# Fitting a helical minibinder to an isochorismatase

The starting design is a 63-residue minibinder that lays three helices against an isochorismatase from Priestia koreensis.

Target sequence: MNALLVIDAQNTLLQSGDFRKEVSVIRKMVNDFKSSGSPVIVMRHVSEEEHHSFYREEAGSQLPPALQESADYIIEKRTPSAFFQTSLDQLLQTLDIKHVFITGFNIEYCCLFTAVAAFDRGYEVTLIEDATSTVNTDETYEMPGLDIRDFISSILNRSDVIEVVEYEKYLTAQTDR

Starting binder: QEVDEEDEAWLGSPEEREQSAKAFKVAIRQARRSGNRNASMDELFDTAREVLESGDVDELLAQ

In silico complex, binder last:
């Protein structure tokens, strides 16, 4: 059974870059999973200190209302991995999930850490590349010319244990089955 | 026509997104100029909020 993870699609983050294309793909995947009866699990990152923009009560840390209404489950996390000290693994086991599909933000942080943690726990893992992005740039990491999404996707693809595909290829695989 | 209504439900208005994205870029650059190579995401978002509140986003980005 498959589950969709939508990672950290929160108001302040979504407004901090141009993510129209990625949000469009995430919305399509949410609709696909809900129509097939597969669970949509939304991760919400929260900061521990009250003065931060991602503190639980801050407006910017909230989910878009449309996403909140579409979610079958909402789980808060305080670290990059969606599994660390959360109920995610217990939920996935209770639902008999074998394959997790990862979307959201940031590909080089919460998406990456979660993908590795899911693989280590025995789940099949597919990251939907065009449903991921990052607010960071090559300036953030002091690596001029770094294409962050391309670099992380390349690392994961070369691993042979975490699949990275674009939405269109994901759809083709579903239709062939 | 130019803005998908479902996109606005997730993303807020185009103007808000443009200003917020610029403010985050300013936050990254200010952290680099101050030598803070390890600015956390919380610090960057906090700085971006201050930049938005200042009203100087376009001026600061152009520097």
């Amino acid at each position: 059974m498959n589950a969709l993870l939508v990672i950290d699609a929160q108001n302040t983050l979504l407004q901090s870059g141009d993510f129209r294309k990625e949000v469009s793909v995430i919305r399509k995947m949410v609709n696909d999973f809900k129509s097939s009866g597969s669970p949509v699990i939304v991760m919400r990152h929260v900061s521990e200190e009250e003065h931060h923009s991602f503190y639980r009560e801050e407006a910017g840390s909230q989910l878009p209302p449309a996403l909140q209404e579409s979610a079958d489950y909402i789980i808060e996390k305080r670290t990059p991995s969606a599994f660390f000290q959360t109920s995610l693994d217990q939920l996935l086991q209770t639902l008999d999930i074998k394959h997790v599909f990862i979307t959201g933000f940031n590909i080089e942080y919460c998406c990456l850490f979660t993908a590795v943690a899911a693989f280590d726990r025995g789940y099949e893992v597919t990251l939907i590349e065009d449903a991921t992005s990052t607010v960071n740039t090559d300036e953030t990491y002091e690596m001029p010319g770094l294409d962050i999404r391309d670099f992380i996707s390349s690392i994961l693809n070369r691993s042979d244990v975490i699949e990275v595909v674009e939405y269109e290829k994901y759809l083709t695989a579903q239709t062939d089955r | 026509q130019e803005v998908d209504e479902e996109d606005e439900a997730w993303l807020g208005s185009p103007e808000e997104r443009e200003q917020s994205a610029k403010a985050f870029k300013v936050a990254i650059r200010q952290a680099r100029r101050s030598g803070n190579r390890n600015a956390s995401m919380d610090e960057l978002f906090d700085t971006a909020r201050e930049v938005l509140e200042s009203g100087d986003v376009d001026e600061l980005l152009a520097q």

Helix 1 sets W10 and L11 on a largely hydrophobic patch around target V23, while its acidic residues pair with target R27. Helix 2 runs from target Q15 past V135 to E139. Helix 3 places F45 against target T12, L13, F54 and V135, and lines the target's H51–S53 loop with polar side chains.

Every structure and effect described here comes from computational prediction, not from measurement. Each mutant is built on the running best and compared with it, and its substitutions carry forward only if it improves on that design.

## The histidine loop and the helix 1 patch

What does D42E do? Binder D42, in helix 3, hydrogen bonds to target S47 and rests against target H52.

Result: Predicted affinity is about the same, and D42 stays. The longer glutamate only grazes target H45, V46, S47 and H52, which suggests that the bond to S47 contributes little.

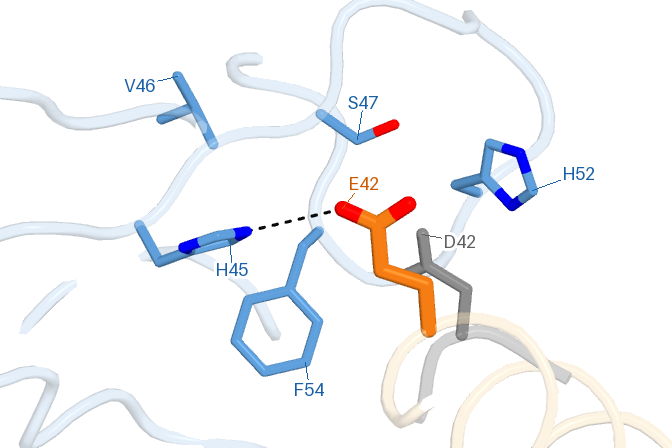
D42E beside target H45, S47 and H52, with the old side chain in gray, the new one in orange and target residues in blue. Dashes in these pictures mark polar contacts in a single prediction; the text goes by what most predictions agree on, which may be fewer bonds.

How do L11V and R29L fare together? Binder L11 sits against target L14, R20 and V23, while binder R29 forms a salt bridge with target E139.

Result: The modelled interaction holds steady, and neither substitution is kept. V11 still reaches target R20 and V23 but loses L14, and L29 gives up the salt bridge. Binder F45 gains a backbone hydrogen bond to target S53, so the losses may be either minor or offset.

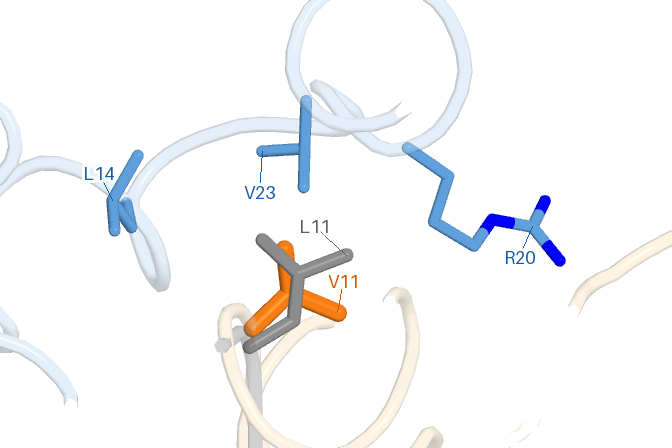
L11V with target L14, R20 and V23.

What happens when E6D shortens an acid on helix 1? Binder E6 lies along target R27 and pairs with its charge.

Result: There is no real change in predicted affinity. D6 still touches R27 but forms no salt bridge, and binder R17 comes away from target R20. Binder D4 and D7 also pair with R27 and may cover the loss.

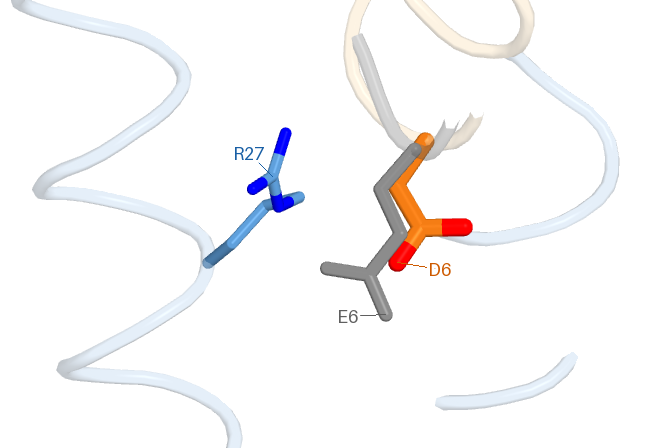
E6D next to target R27.

What about D42S with R49Y? Binder D42 contacts target S47 and H52. Binder R49 hydrogen bonds to the backbone of target H51, leans on S53 and makes a salt bridge with E58.

Result: The modelled interaction gets weaker, and the pair is dropped. The binder cannot be placed reliably, so its new contacts are unknown. Tyrosine cannot replace arginine's charge next to target E58, a plausible cause, though D42S may contribute.

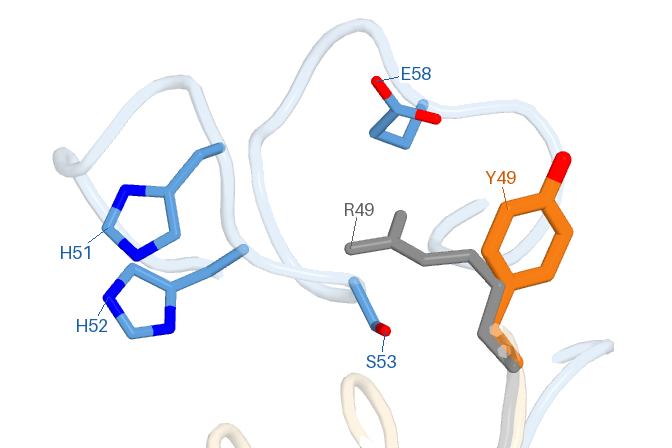
R49Y among target H51, H52, S53 and E58.

How does the design respond to R17I and D46E? Binder R17 touches target R20 despite their shared positive charge. Binder D46 lies against target H52 and hydrogen bonds to H52 and S53, including the S53 backbone.

Result: Predicted affinity decreases, and no dependable binding arrangement emerges. Removing a like-charge pairing does not rescue this mutant. Glutamate's extra carbon may upset the close hydrogen bonds to the loop, or R17 may be more useful than it looks.

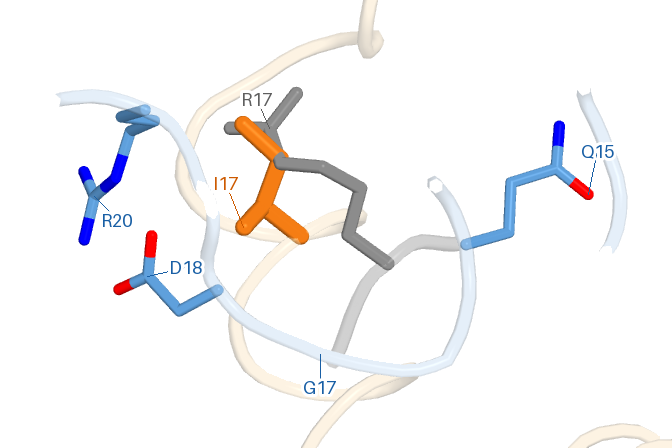
R17I near target Q15, G17, D18 and R20.

What follows from D4L and L11A, both in helix 1? Binder D4 pairs with target R27, and binder L11 covers target L14, R20 and V23.

Result: This mutant has a weaker modelled interaction and an uncertain position on the target. Alanine may be too small for a patch where valine is tolerated, but the loss of an acid near R27 could also matter.

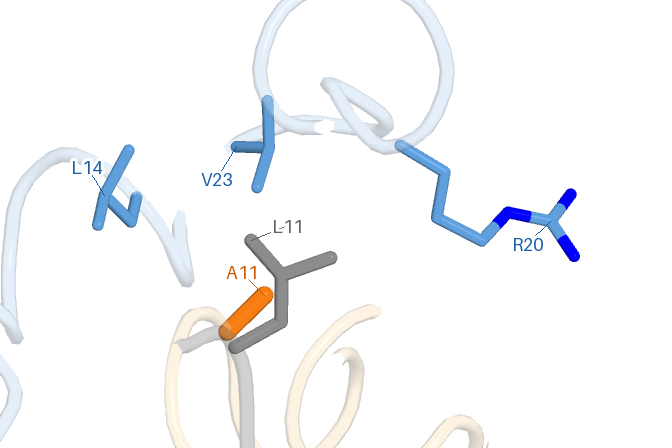
L11A facing target L14, R20 and V23.

And if L11A comes with D46F? Here the original binder residues are the leucine on target L14, R20 and V23 and the aspartate bonded to target H52 and S53.

Result: Predicted affinity again decreases, leaving the starting design as the running best. The contacts are too uncertain to read. Both L11A mutants fare poorly, consistent with a need for hydrophobic bulk there, but neither isolates it, and phenylalanine's side chain cannot make the hydrogen bonds of D46.

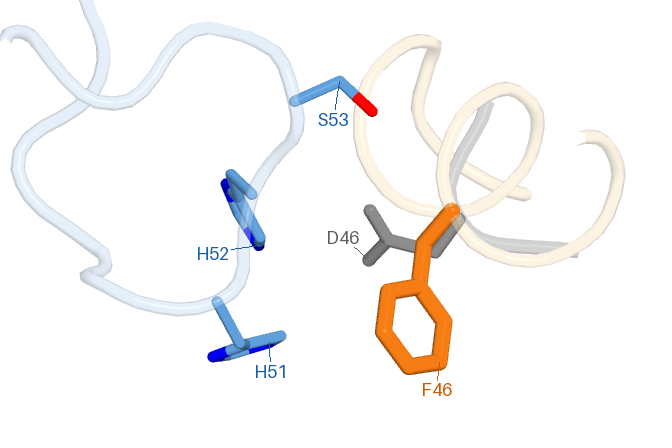
D46F alongside target H51, H52 and S53.

## Along helices 1 and 2

Does S20K make a difference? Binder S20, in helix 2, rests against target Q15.

Result: The modelled interaction is essentially unchanged, so serine remains. Lysine keeps the contact and adds a hydrogen bond to Q15. A bond made by a flexible side chain often gains little because water competes for both partners, which may be the case here.

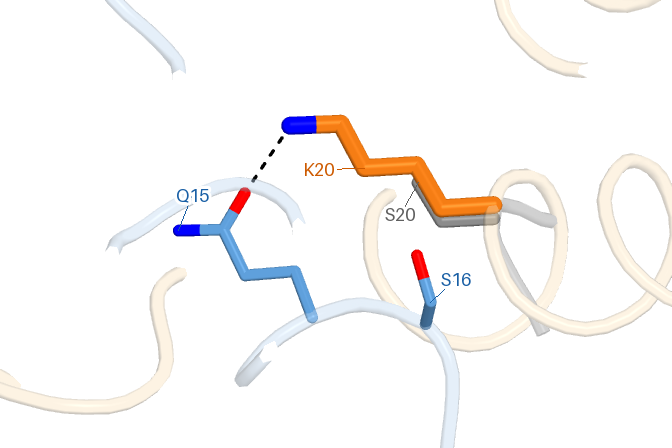
S20K beside target Q15 and S16.

What does E6D do in company with A9S? Binder E6 forms a salt bridge with target R27, while binder A9 only brushes target P64 and P65.

Result: Predicted affinity stays about level, and neither substitution carries forward. D6 now hardly reaches R27, and S9 skims target P64, P65 and A66. Both positions seem peripheral enough to accept modest changes.

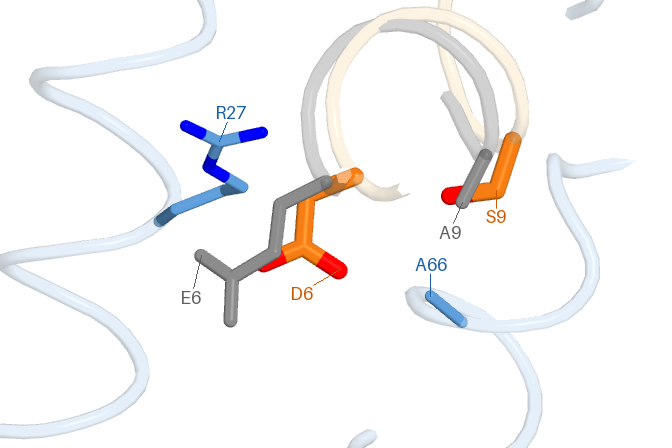
E6D and A9S with target R27 and A66.

How do R17Q and R29G affect helix 2? Binder R17 lies against target R20, and binder R29 pairs with target E139.

Result: The modelled interaction weakens, and the binder's placement becomes unclear. Since leucine is tolerated at position 29, the missing salt bridge is an unlikely explanation by itself. Glycine may destabilize the helix, or the loss of R17, shared with the R17I mutant, may be responsible.

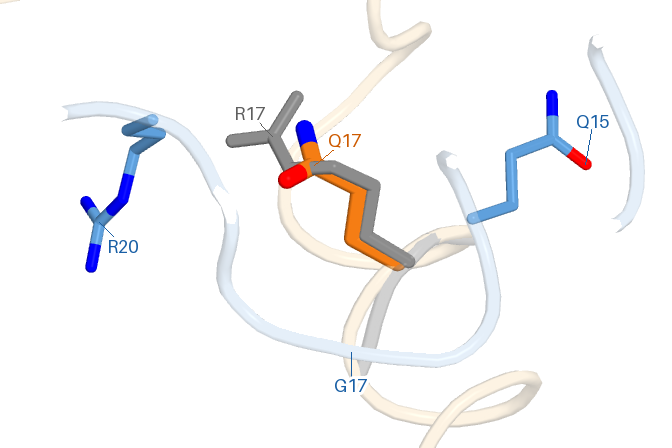
R17Q near target Q15, G17 and R20.

What comes of the neighboring substitutions A9D and W10Y? Binder A9 sits at the fringe by target P64 and P65, whereas binder W10 spreads across target V23, I26, R27, P64 and L67.

Result: Predicted affinity decreases, with no trustworthy model of the complex, and the starting design remains the running best. Tyrosine probably covers this broad patch less well than tryptophan, although a new charge beside the prolines could be costly too.

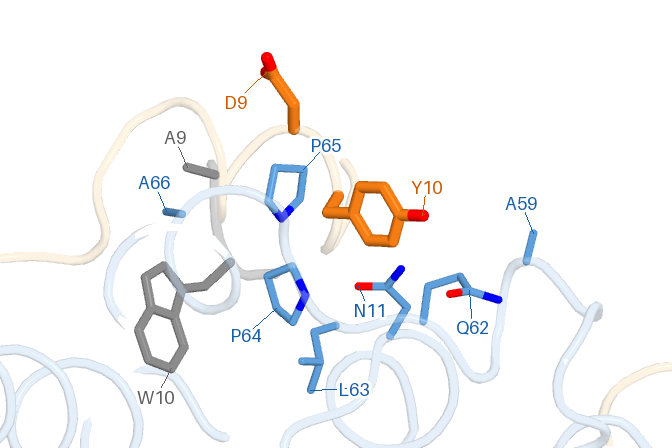
W10Y and A9D, laid onto the earlier design's pose, with target residues including Q62, L63, P64, P65 and A66.

## Helix 3 and the surface around target V135

What does the charge reversal E53R do? Binder E53, in helix 3, has no consistent contact with the target.

Result: The modelled interaction gets stronger, and this mutant becomes the running best. R53 has no stable partner in this model either, but binder A21 now meets target S16 and binder F45 gains a backbone hydrogen bond to target S53. Direct contacts do not explain the gain. One possibility is electrostatic: position 53 is a helical turn from binder R49, so a positive charge there may suit the nearby target E58.

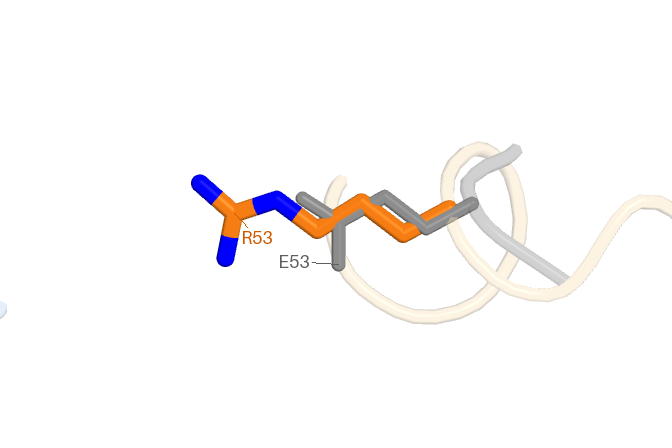
E53R on the binder, with no target residue close enough to be drawn.

With R53 in place, what is the effect of R29K and R49A? Binder R29 pairs with target E139. Binder R49 hydrogen bonds to target S53 and the H51 backbone, and forms a salt bridge with E58.

Result: Predicted affinity decreases, so both arginines stay. K29 touches E139 without a salt bridge, and A49 retains only a glancing contact with target S53. Because position 29 has already tolerated losing its salt bridge, the dismantled R49 network is the likelier cause.

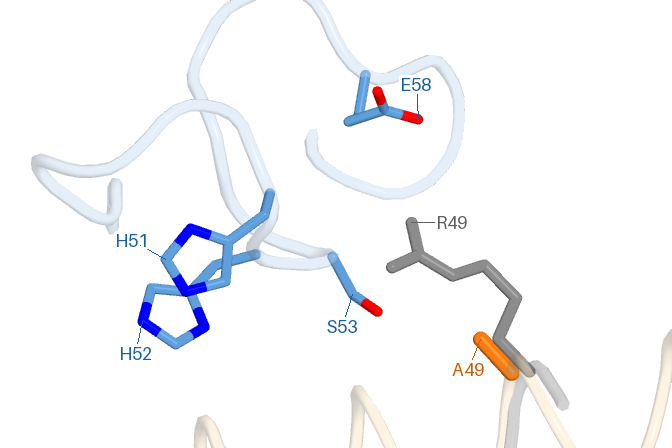
R49A opposite target H51, H52, S53 and E58.

Where do F24V and R49H lead? Binder F24 lies on target S16 and V135, and binder R49 links target H51, S53 and E58.

Result: The modelled interaction gets much weaker, with no well-defined placement, and the mutant is discarded. Histidine is shorter than arginine and mostly uncharged, while valine lacks the reach of an aromatic ring. Loosening helices 2 and 3 together could explain the size of the drop.

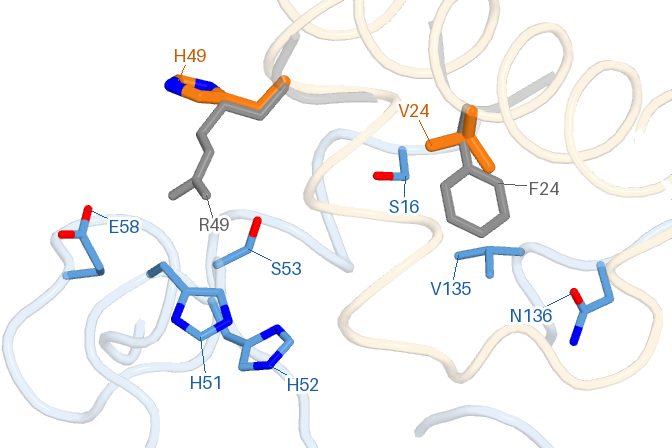
R49H and F24V with target S16, H51, H52, S53, E58, V135 and N136.

What happens with A21T and F24Y? In the running best, binder A21 touches target S16 and shares a backbone-to-backbone hydrogen bond with target Q15. Binder F24 contacts target S16 and V135.

Result: Predicted affinity increases, and both substitutions join E53R in the running best. T21 stays against S16 and hydrogen bonds to the backbone of target G17. Y24 keeps its ring on V135 and bonds to target N136, while binder R29 settles against target E139. Each new hydroxyl appears to find a polar partner, but their contributions cannot be separated.

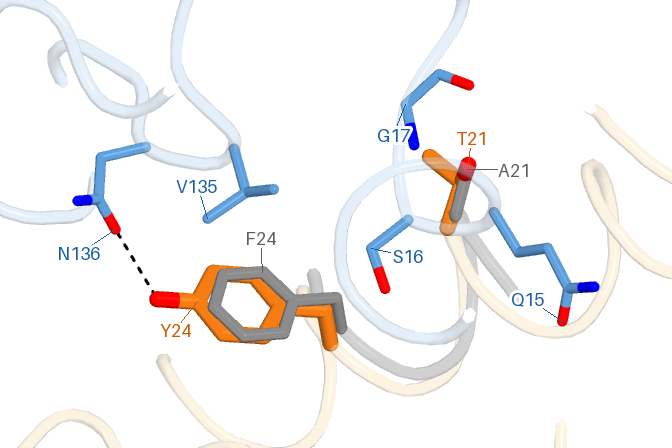
A21T and F24Y beside target Q15, S16, G17, V135 and N136.

## Target R27 and the loops at S16 and H52

How do D7Y and T21L play out? Binder D7 forms a salt bridge with target R27 and a hydrogen bond with target S24. Binder T21 touches target S16 and bonds to the G17 backbone.

Result: Predicted affinity decreases sharply, and the running best stands. Y7 lies against target V23 and R27, and L21 against target G17, but the salt bridge and hydrogen bonds at these positions are gone. Larger side chains apparently do not make up for those polar interactions, though either substitution could dominate.

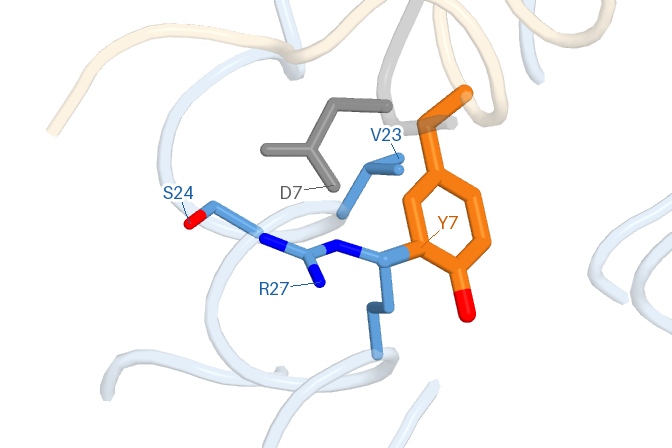
D7Y with target V23, S24 and R27.

What do S20G and D46T do together? Binder S20 touches target Q15, and binder D46 hydrogen bonds to target H52 and S53.

Result: The modelled interaction strengthens, and both substitutions are kept. G20 makes only faint contact with target Q15 and S16. T46 loses the hydrogen bond to H52 but still rests on it, and holds target S53 through hydrogen bonds involving the backbone.

Elsewhere, binder D42 gains a hydrogen bond to target H45, and binder R32 and R49 bond to the backbones of target E139 and H52, respectively. Binder D4 loses its salt bridge to target R27, and binder D7 leaves target S24. A compact, neutral threonine may let helix 3 seat better, but the glycine could also contribute.

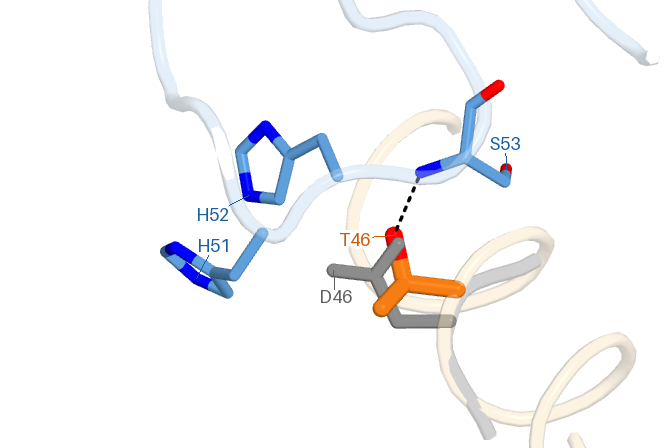
D46T against target H51, H52 and S53.

## The whole interface

The best design overall carries S20G, A21T, F24Y, D46T and E53R. Its predicted affinity is far higher than that of the starting design, and its interface is modelled with confidence. In this complex binder R53 forms a salt bridge with target E58, in line with the electrostatic reading of E53R.

Final binder: QEVDEEDEAWLGSPEEREQGTKAYKVAIRQARRSGNRNASMDELFTTAREVLRSGDVDELLAQ

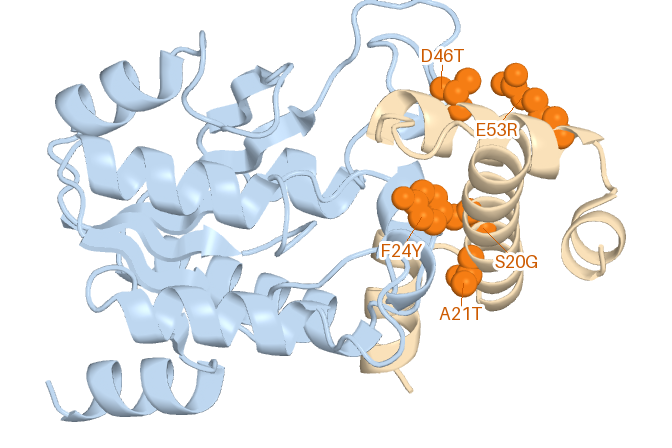
The final complex, with the target in pale blue, the binder in pale orange and side chains that differ from the start as orange spheres.

## What this target wants from a binder

The predictions favor hydrophobic anchors on every helix. Binder W10 and L11 cover the patch around target V23, Y24 lies on target V135, and F45 meets target T12, L13, F54 and V135. F45 is never substituted, so its importance is inferred from contacts alone.

Around these anchors, the favored side chains are polar and closely fitted: threonine at binder position 21 for the target G17 backbone, tyrosine at 24 for target N136, and threonine at 46 for target H52 and S53. Charges are best matched locally, with binder D7 facing target R27, binder R49 and R53 facing target E58, and binder R32 and R37 facing the acidic patch at target E139 and E142. Binder positions 6, 20 and 42 allow some latitude.

What to avoid is less certain, because every predicted loss comes from paired substitutions. The most consistent warning is against replacing binder R49. The predictions also lean against shrinking W10 or the ring at 24, cutting L11 to alanine, replacing R17, putting glutamate or phenylalanine at 46, and trading the polar contacts at 7 and 21 for bulk.